Side-chain changes in a minibinder against an FeS assembly protein

The target is an FeS assembly protein from Entomoplasmatales, or possibly one domain of it. The site is a largely helical surface that mixes charged and nonpolar side chains, and the 67-residue binder meets it with two helices and a loop. Nothing here has been tested at the bench: all structures and effects on binding are computed.

Target sequence: MFNKADKIQLRQIIMEHYTEPENKGLIKNEKAIIKFQDSPTCSDEINVQLLIENNKIINARFDGNACAISTASTDILSSKLINLTLSEAEEQLVNYYNMIAGNDYNEQILDELIAFWEINKQGNRINCALLGADGFRKILKGEE

Starting binder: DADDDDFDWDDEFGEALDLMHDFVQEAIRQNPDDPERQRRIIRRFREIFREAKSLAEFRELMRRALA

Here is the predicted structure of the unmutated complex.
């Protein structure tokens, strides 16, 4: 679907999710789990939130003050996680980590997340691309 | 990079993202009670990102759109 060689398309994906995020704004639900994320090297601060029912992610949200990479990656990832089982969500996150790290990964399940496939070439932006993913992974693993 | 016959967007994309963030925050600050106007301005910023052919042009067009 998305062509890694079409750099203009990939950059537009990032910009669209930054300027018009689909999943920004937390929901009020006492069963939803929230994890605060901040970057040790910059001022990005977000909360990520999952509502999990019957082993399935019903909703994924985020909010906060963060750069375009953190915002866009978290927004796209939120959309990817909704309606997945916990096992499927873990597979998505591991695959995303592999792509960011430059390891082998499954392109077919990334959809718009492919926009970040070269982020490790842009200096210290790796932390931005992983901020939301780390938060969602902590929720799935039950870590603080 | 001389291998890119055009503007070296890969190296400047990070700077463009930082600029976009700064301008978005300013548009919000200038329009605190008007979320519809914020969205219109921010959508114009996205259009400028698609149109600009250099970081210098991007900065100039963004400045004009905010004014």

Substitutions are always in the binder, and each mutant is built on and compared with the working design, the best so far.

1. In the model, Phe13Tyr + Gly14Glu + Asp18Ala + Val24Thr makes the binder far less sticky. No reliable pose emerges. The first-helix changes add polarity against target Ile14 and Tyr18 and remove the salt bridge from Asp18 to target Arg125, any of which could contribute.

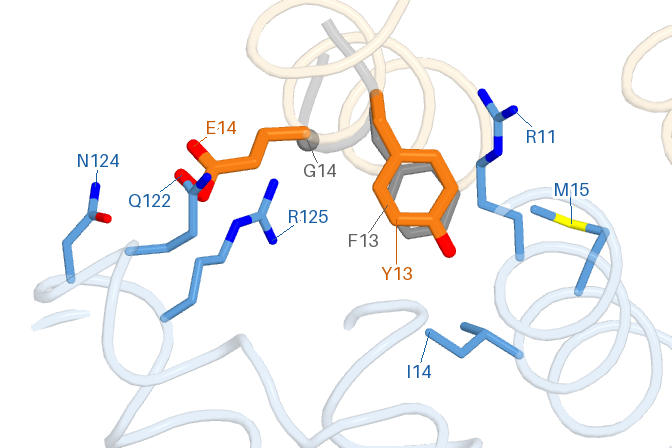
Phe13Tyr and Gly14Glu near target Arg11, Ile14 and Arg125, with old side chains gray, new ones orange and target residues blue. Each close-up shows one of several predicted models, with close polar atoms joined by dashes; the text goes by what most predictions agree on, which may be fewer bonds.

2. The predicted grip of Phe49Lys + Arg50Leu is much looser, with no dependable placement. On the second helix, Phe49 lies against target Arg11 and Met15, and Arg50 against target Gln12. Lysine at 49 plausibly suffers by bringing positive charge to an arginine and a greasy methionine.

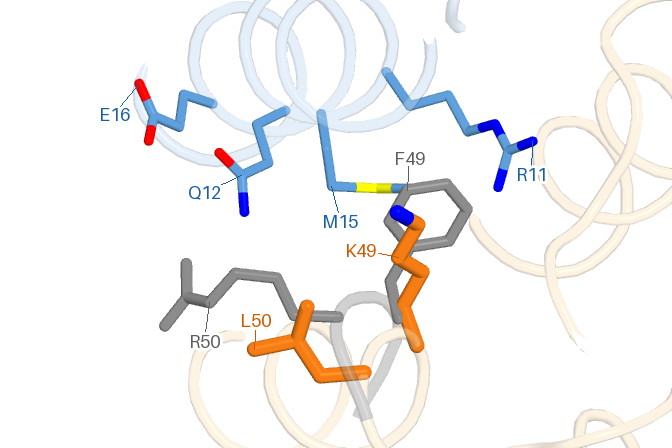
Phe49Lys and Arg50Leu with target Arg11, Gln12 and Met15.

3. For Asp10Ile + Asp18Trp, predicted affinity is sharply down. The complex cannot be modelled with confidence. Loop residue Asp10 pairs with target Lys7 and Arg11, and Asp18 with target Arg125; neither hydrophobic replacement can balance those positive charges.

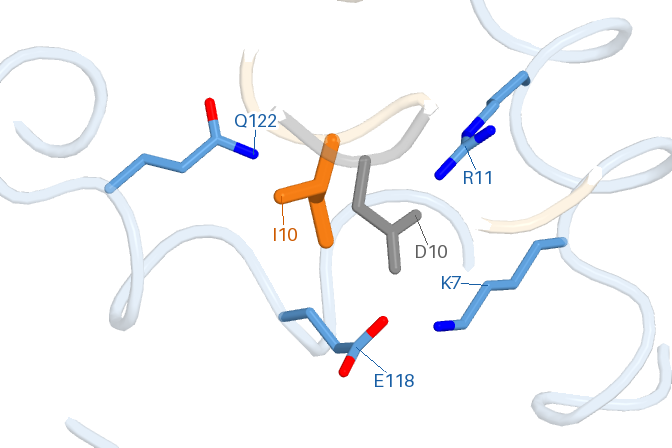
Asp10Ile with target Lys7 and Arg11.

4. Modelled binding with Leu17Gly + Met20Leu worsens greatly, leaving the pose uncertain. Leu17 covers target Met15, Ala68 and Ile69, while Met20 rests on target Met15 and Tyr18. Glycine probably leaves that nonpolar patch bare and may also loosen the first helix.

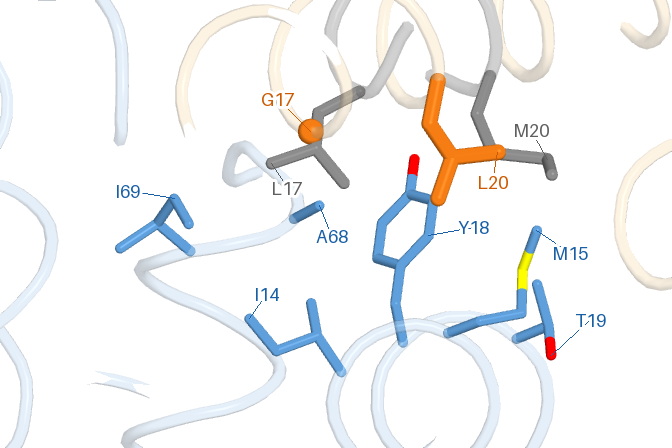
Leu17Gly and Met20Leu with target Met15, Tyr18, Ala68 and Ile69.

5. Asp10Gln + Leu17Met + His21Phe + Arg46Gln is predicted to destabilize binding. Gln10 gives up the salt bridges to target Lys7 and Arg11, and Met17 keeps only target Met15. Phe21 trades the hydrogen bond to target Tyr18 for contact with target Ala66 and Cys67. Gln46 hydrogen-bonds to target Thr19 in place of a salt bridge to target Glu20. The new contacts apparently fail to repay the losses.

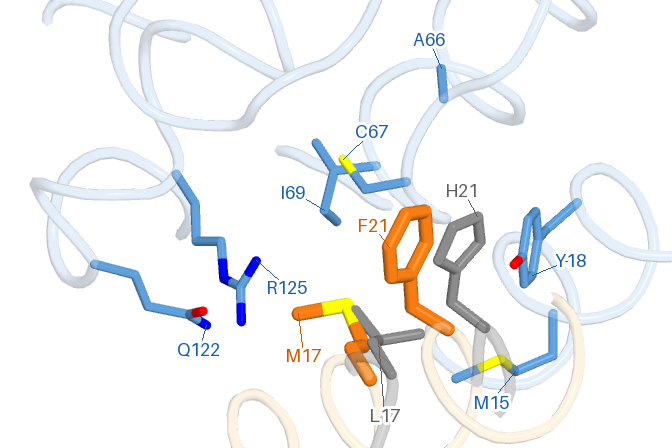
Leu17Met and His21Phe with target Met15, Tyr18, Ala66 and Cys67.

6. Next comes Asp10Lys + Leu17Phe + Arg43Phe + Arg46Phe, which is expected to hurt binding badly. No convincing pose remains. Lysine brings like charge toward target Lys7 and Arg11, and both arginines that paired with target Glu20 are gone, so the effect of the bulkier ring at 17 cannot be separated.

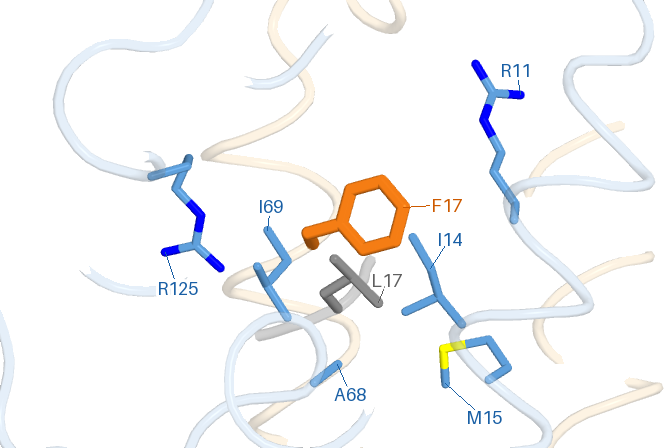
Leu17Phe with target Met15, Ala68 and Ile69.

7. Phe13Met + Phe49Tyr leaves the binder less sticky in the model. Met13 keeps target Arg11 but loses target Ile14, while Tyr49 retains the old ring's partners. Binder Leu17 shifts from target Met15 to Ile14. Binder Asp10 gains a backbone hydrogen bond to target Gln122 but nears the like-charged target Glu118. These contacts single out no cause.

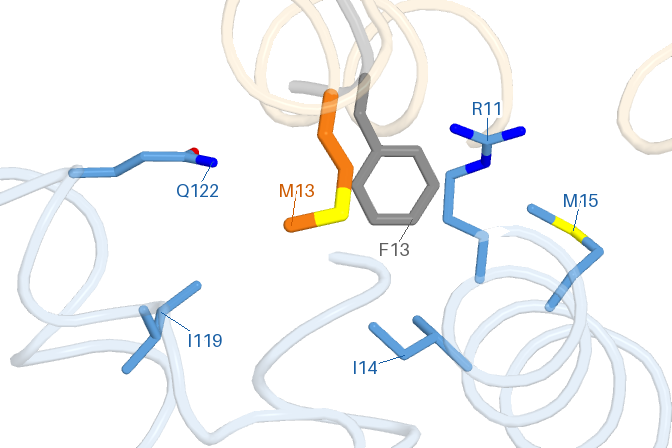
Phe13Met with target Arg11 and Ile14.

8. Leu17Met + Asp18Leu + Phe49Leu + Arg50Glu has a far looser predicted grip and no trustworthy pose. It removes the acid facing target Arg125, reshapes both side chains flanking target Met15 at 17 and 49, and reverses the charge at 50. The damage may well be shared.

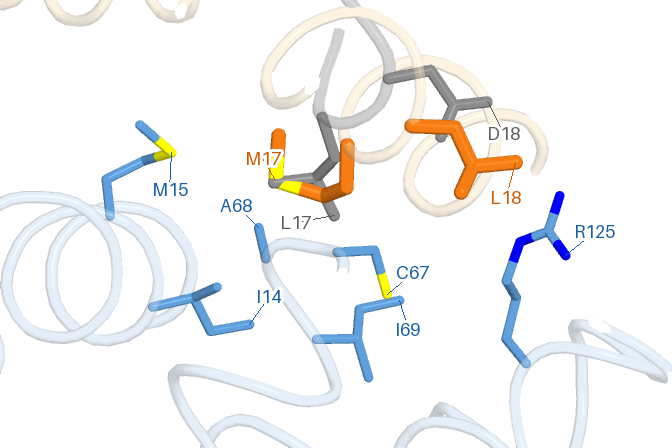
Leu17Met and Asp18Leu with target Met15, Ile69 and Arg125.

9. With Met20Trp + Gln25Leu, computed affinity drops steeply, and the binder finds no settled position. Gln25 only grazes target Asn65, so suspicion falls on position 20, where a rigid indole may fit between target Met15 and Tyr18 less well than flexible methionine.

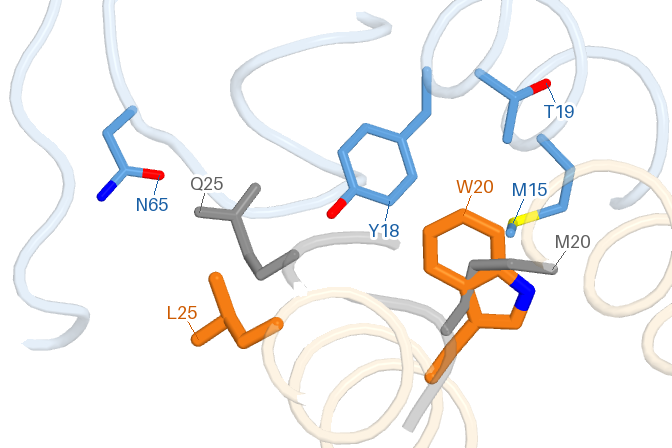
Met20Trp and Gln25Leu with target Met15, Tyr18 and Asn65.

10. Predicted binding with Trp9Leu + Glu12Asn improves. In the loop, Leu9 still lies against target Arg11, and Asn12 brushes target Gln122 where glutamate had no lasting partner. Binder Asp11 and Gly14 gain backbone hydrogen bonds to that glutamine. Binder Asp10 loses its salt bridge to target Lys7, and Leu17 moves from target Met15 to Ile14. A smaller, less acidic loop may settle better against target Gln122. Both substitutions enter the working design.

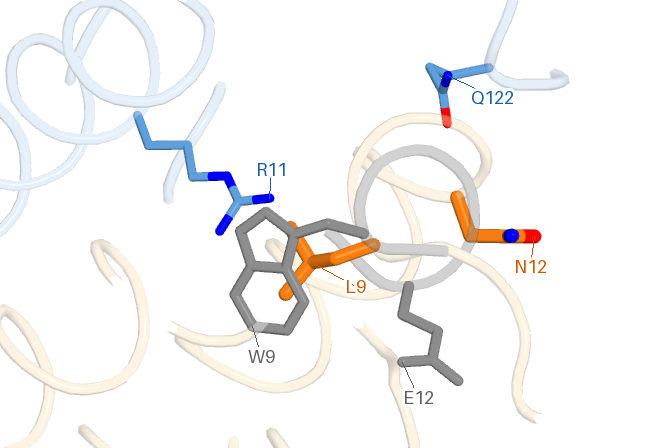
Trp9Leu and Glu12Asn with target Arg11 and Gln122.

11. Leu9Tyr + Phe13Gln + Val24Ala + Phe49Leu is computed to be strongly destabilizing for binding. With no credible pose, only the old contacts offer clues: positions 9, 13 and 49 all meet target Arg11, and Val24 meets target Tyr18. Less nonpolar surface at 13, 24 and 49 is a possible cause.

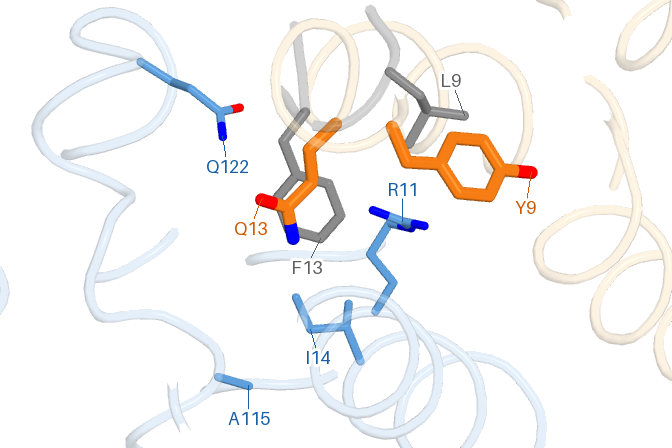
Leu9Tyr and Phe13Gln with target Arg11, Ile14 and Gln122.

12. Now Asp11Ala + Asn12Tyr + Asp18Gln + Arg46Ile: it is predicted to hurt binding severely, and its placement is unreliable. The loop changes beside target Gln122, and the salt bridges to target Arg125 and Glu20 lose their binder partners. Glutamine at 18 stays polar but lacks the charge that probably matters.

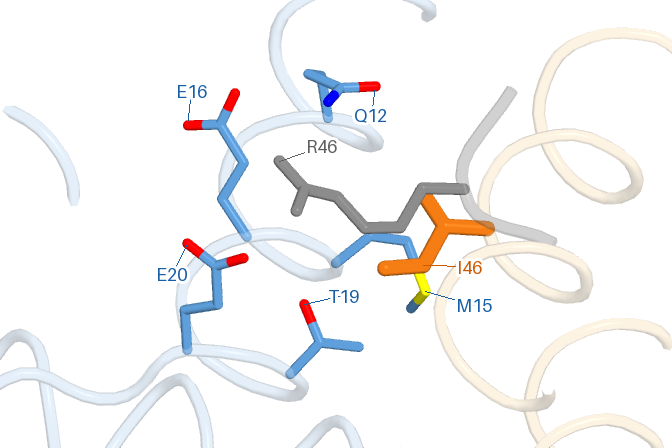
Arg46Ile with target Met15, Thr19 and Glu20.

13. Asp11Glu + Glu15Asp renders the modelled binder much less sticky. Both charges are preserved, yet position 11 loses its backbone hydrogen bond to target Gln122, and position 15 its salt bridge to target Arg125. Binder Phe49 and Arg50 also lose backbone hydrogen bonds to target Arg11, which suggests a wider shift in the fit.

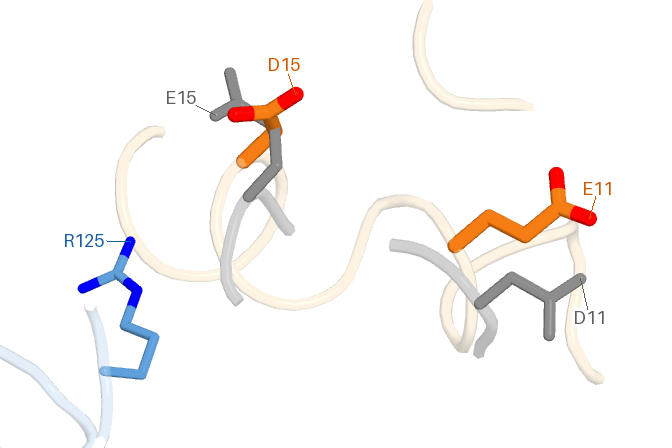
Asp11Glu and Glu15Asp with target Arg125.

14. The expected grip of Leu9Met + Gly14Lys is far looser. Met9 only skims target Arg11. Lys14 presses against target Gln122 and Arg125, keeping the backbone hydrogen bond to the arginine, but positions 11 and 14 both lose theirs to the glutamine. Contacts gained elsewhere do not compensate. As with glutamate in mutant 1, a long side chain at 14 may obstruct the close approach that glycine allows.

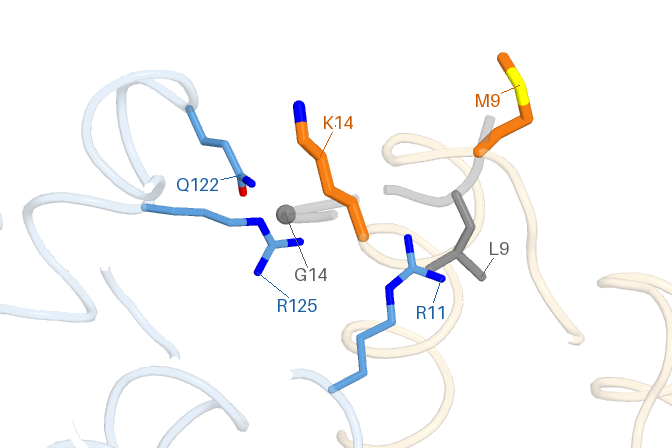
Leu9Met and Gly14Lys with target Arg11, Gln122 and Arg125.

15. For Asp11Glu + Phe13Leu + Arg46Lys + Glu51His, predicted affinity is up. Lys46 keeps the contacts with target Met15 and Thr19 and bridges to target Glu16 as well as Glu20. Glu11 and Leu13 give up backbone hydrogen bonds to target Gln122 and touch the target only lightly, as does His51. Better charge pairing at 46 is a plausible but unisolated explanation. All four substitutions join the working design, including Asp11Glu, which fared badly with a different partner in mutant 13.

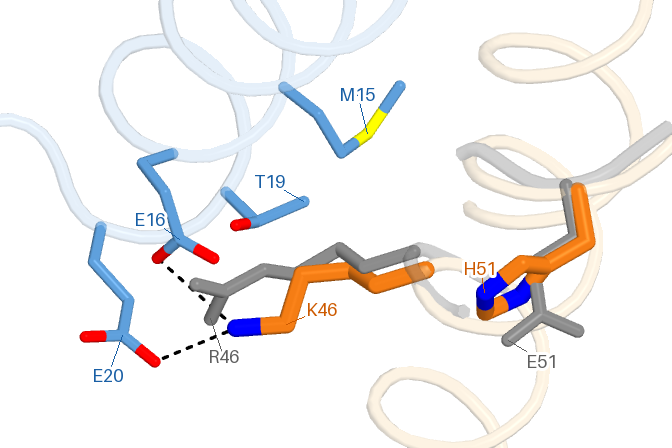
Arg46Lys and Glu51His with target Met15, Glu16, Thr19 and Glu20.

16. Computed binding with Glu15Asp + Arg50Ala worsens. Asp15 gains hydrogen bonds to target Gln122 and a salt bridge to target Arg125. Ala50 keeps the backbone bond to target Arg11 but no longer reaches target Ile8. Binder Gly14, His21 and Val24 lose contacts with target Arg125, Cys67 and Tyr18 respectively, so the local gain may come at the expense of the first helix's overall seating.

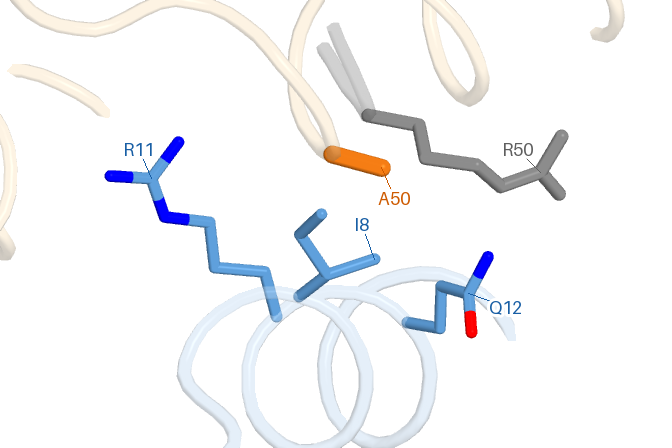
Arg50Ala with target Ile8 and Arg11.

17. Leu13Val + Leu17Val + Asp18Ala + Arg50Lys is predicted to destabilize binding heavily. Val13 makes only glancing contact, and Val17 keeps leucine's partners. Ala18 cannot form the salt bridge to target Arg125, and binder Gly14 loses its backbone bond there too. Lys50 still meets target Ile8 but drops the backbone bond to target Arg11. Releasing target Arg125 likely contributes, as in the other mutants at 18.

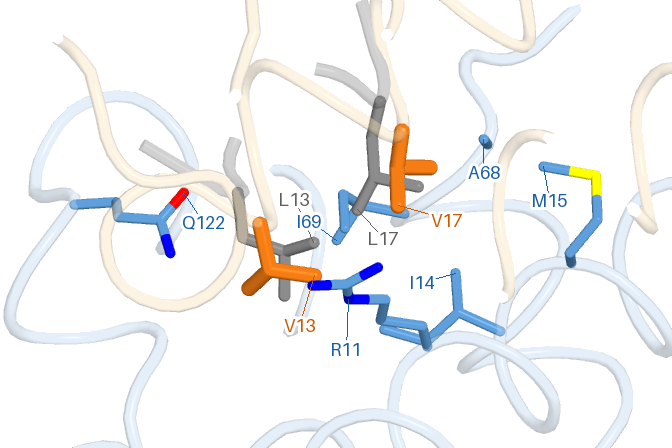
Leu13Val and Leu17Val with target Ile14, Ala68 and Ile69.

18. Consider Lys46Leu + Ala52Leu, which in the model hurts binding greatly. Leu46 still touches target Met15 and Thr19 but cannot pair with target Glu16 and Glu20, suggesting that packing alone is insufficient here. Leu52 loses alanine's backbone hydrogen bond to target Arg11, and binder Arg50 leaves target Ile8.

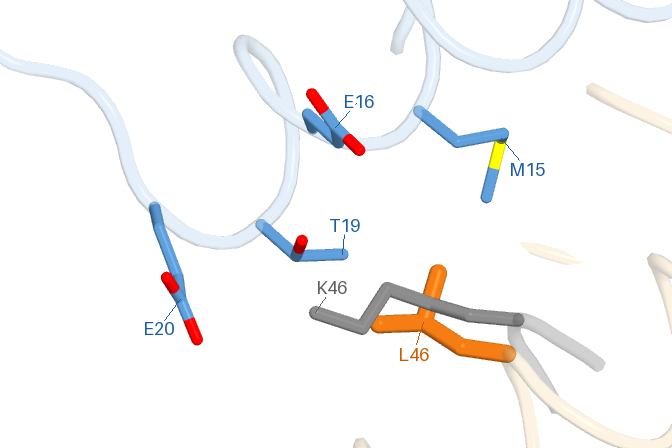
Lys46Leu with target Met15, Glu16, Thr19 and Glu20.

The best design overall is mutant 15, carrying Trp9Leu + Asp11Glu + Glu12Asn + Phe13Leu + Arg46Lys + Glu51His. It is predicted to bind far better than the starting binder, with a confidently modelled interface.

Final binder: DADDDDFDLDENLGEALDLMHDFVQEAIRQNPDDPERQRRIIRRFKEIFRHAKSLAEFRELMRRALA

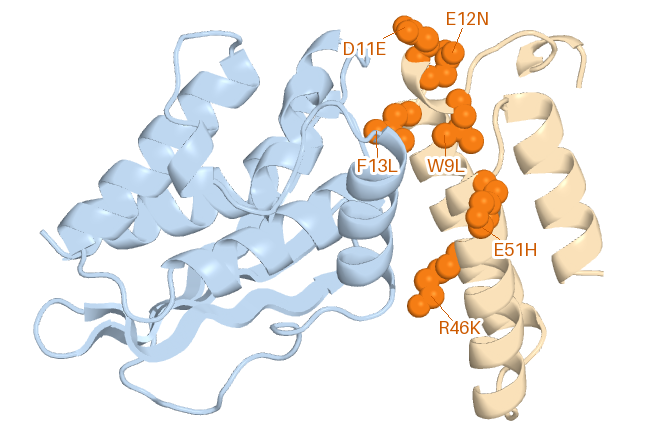
The final complex, with the target pale blue, the binder pale orange and the side chains that differ from the start as orange spheres.

Every mutant combines substitutions, so preferences at single positions remain inferences. The predictions favor a nonpolar center: binder Leu17 on target Ile14, Ala68 and Ile69, Met20 and Phe49 on target Met15, and Ile42 on target Thr19. Binder Val24 and a hydrogen-bonding His21 hold target Tyr18. Leucine serves at binder positions 9 and 13, so neither needs an aromatic ring.

Around that center, the predictions favor matched charges: aspartate at binder 10 for target Arg11, aspartate at 18 for target Arg125, and a positive residue at 46, lysine in the best design, for target Glu16 and Glu20. They also favor glycine at 14, whose backbone binds target Gln122 and Arg125, and arginine at 50 and alanine at 52, which join Phe49 in backbone bonds to target Arg11. The changes to avoid, on these predictions, are removing the charges at 10, 18 or 46, adding a long side chain at 14, and reshaping the side chains at 17, 20 or 49.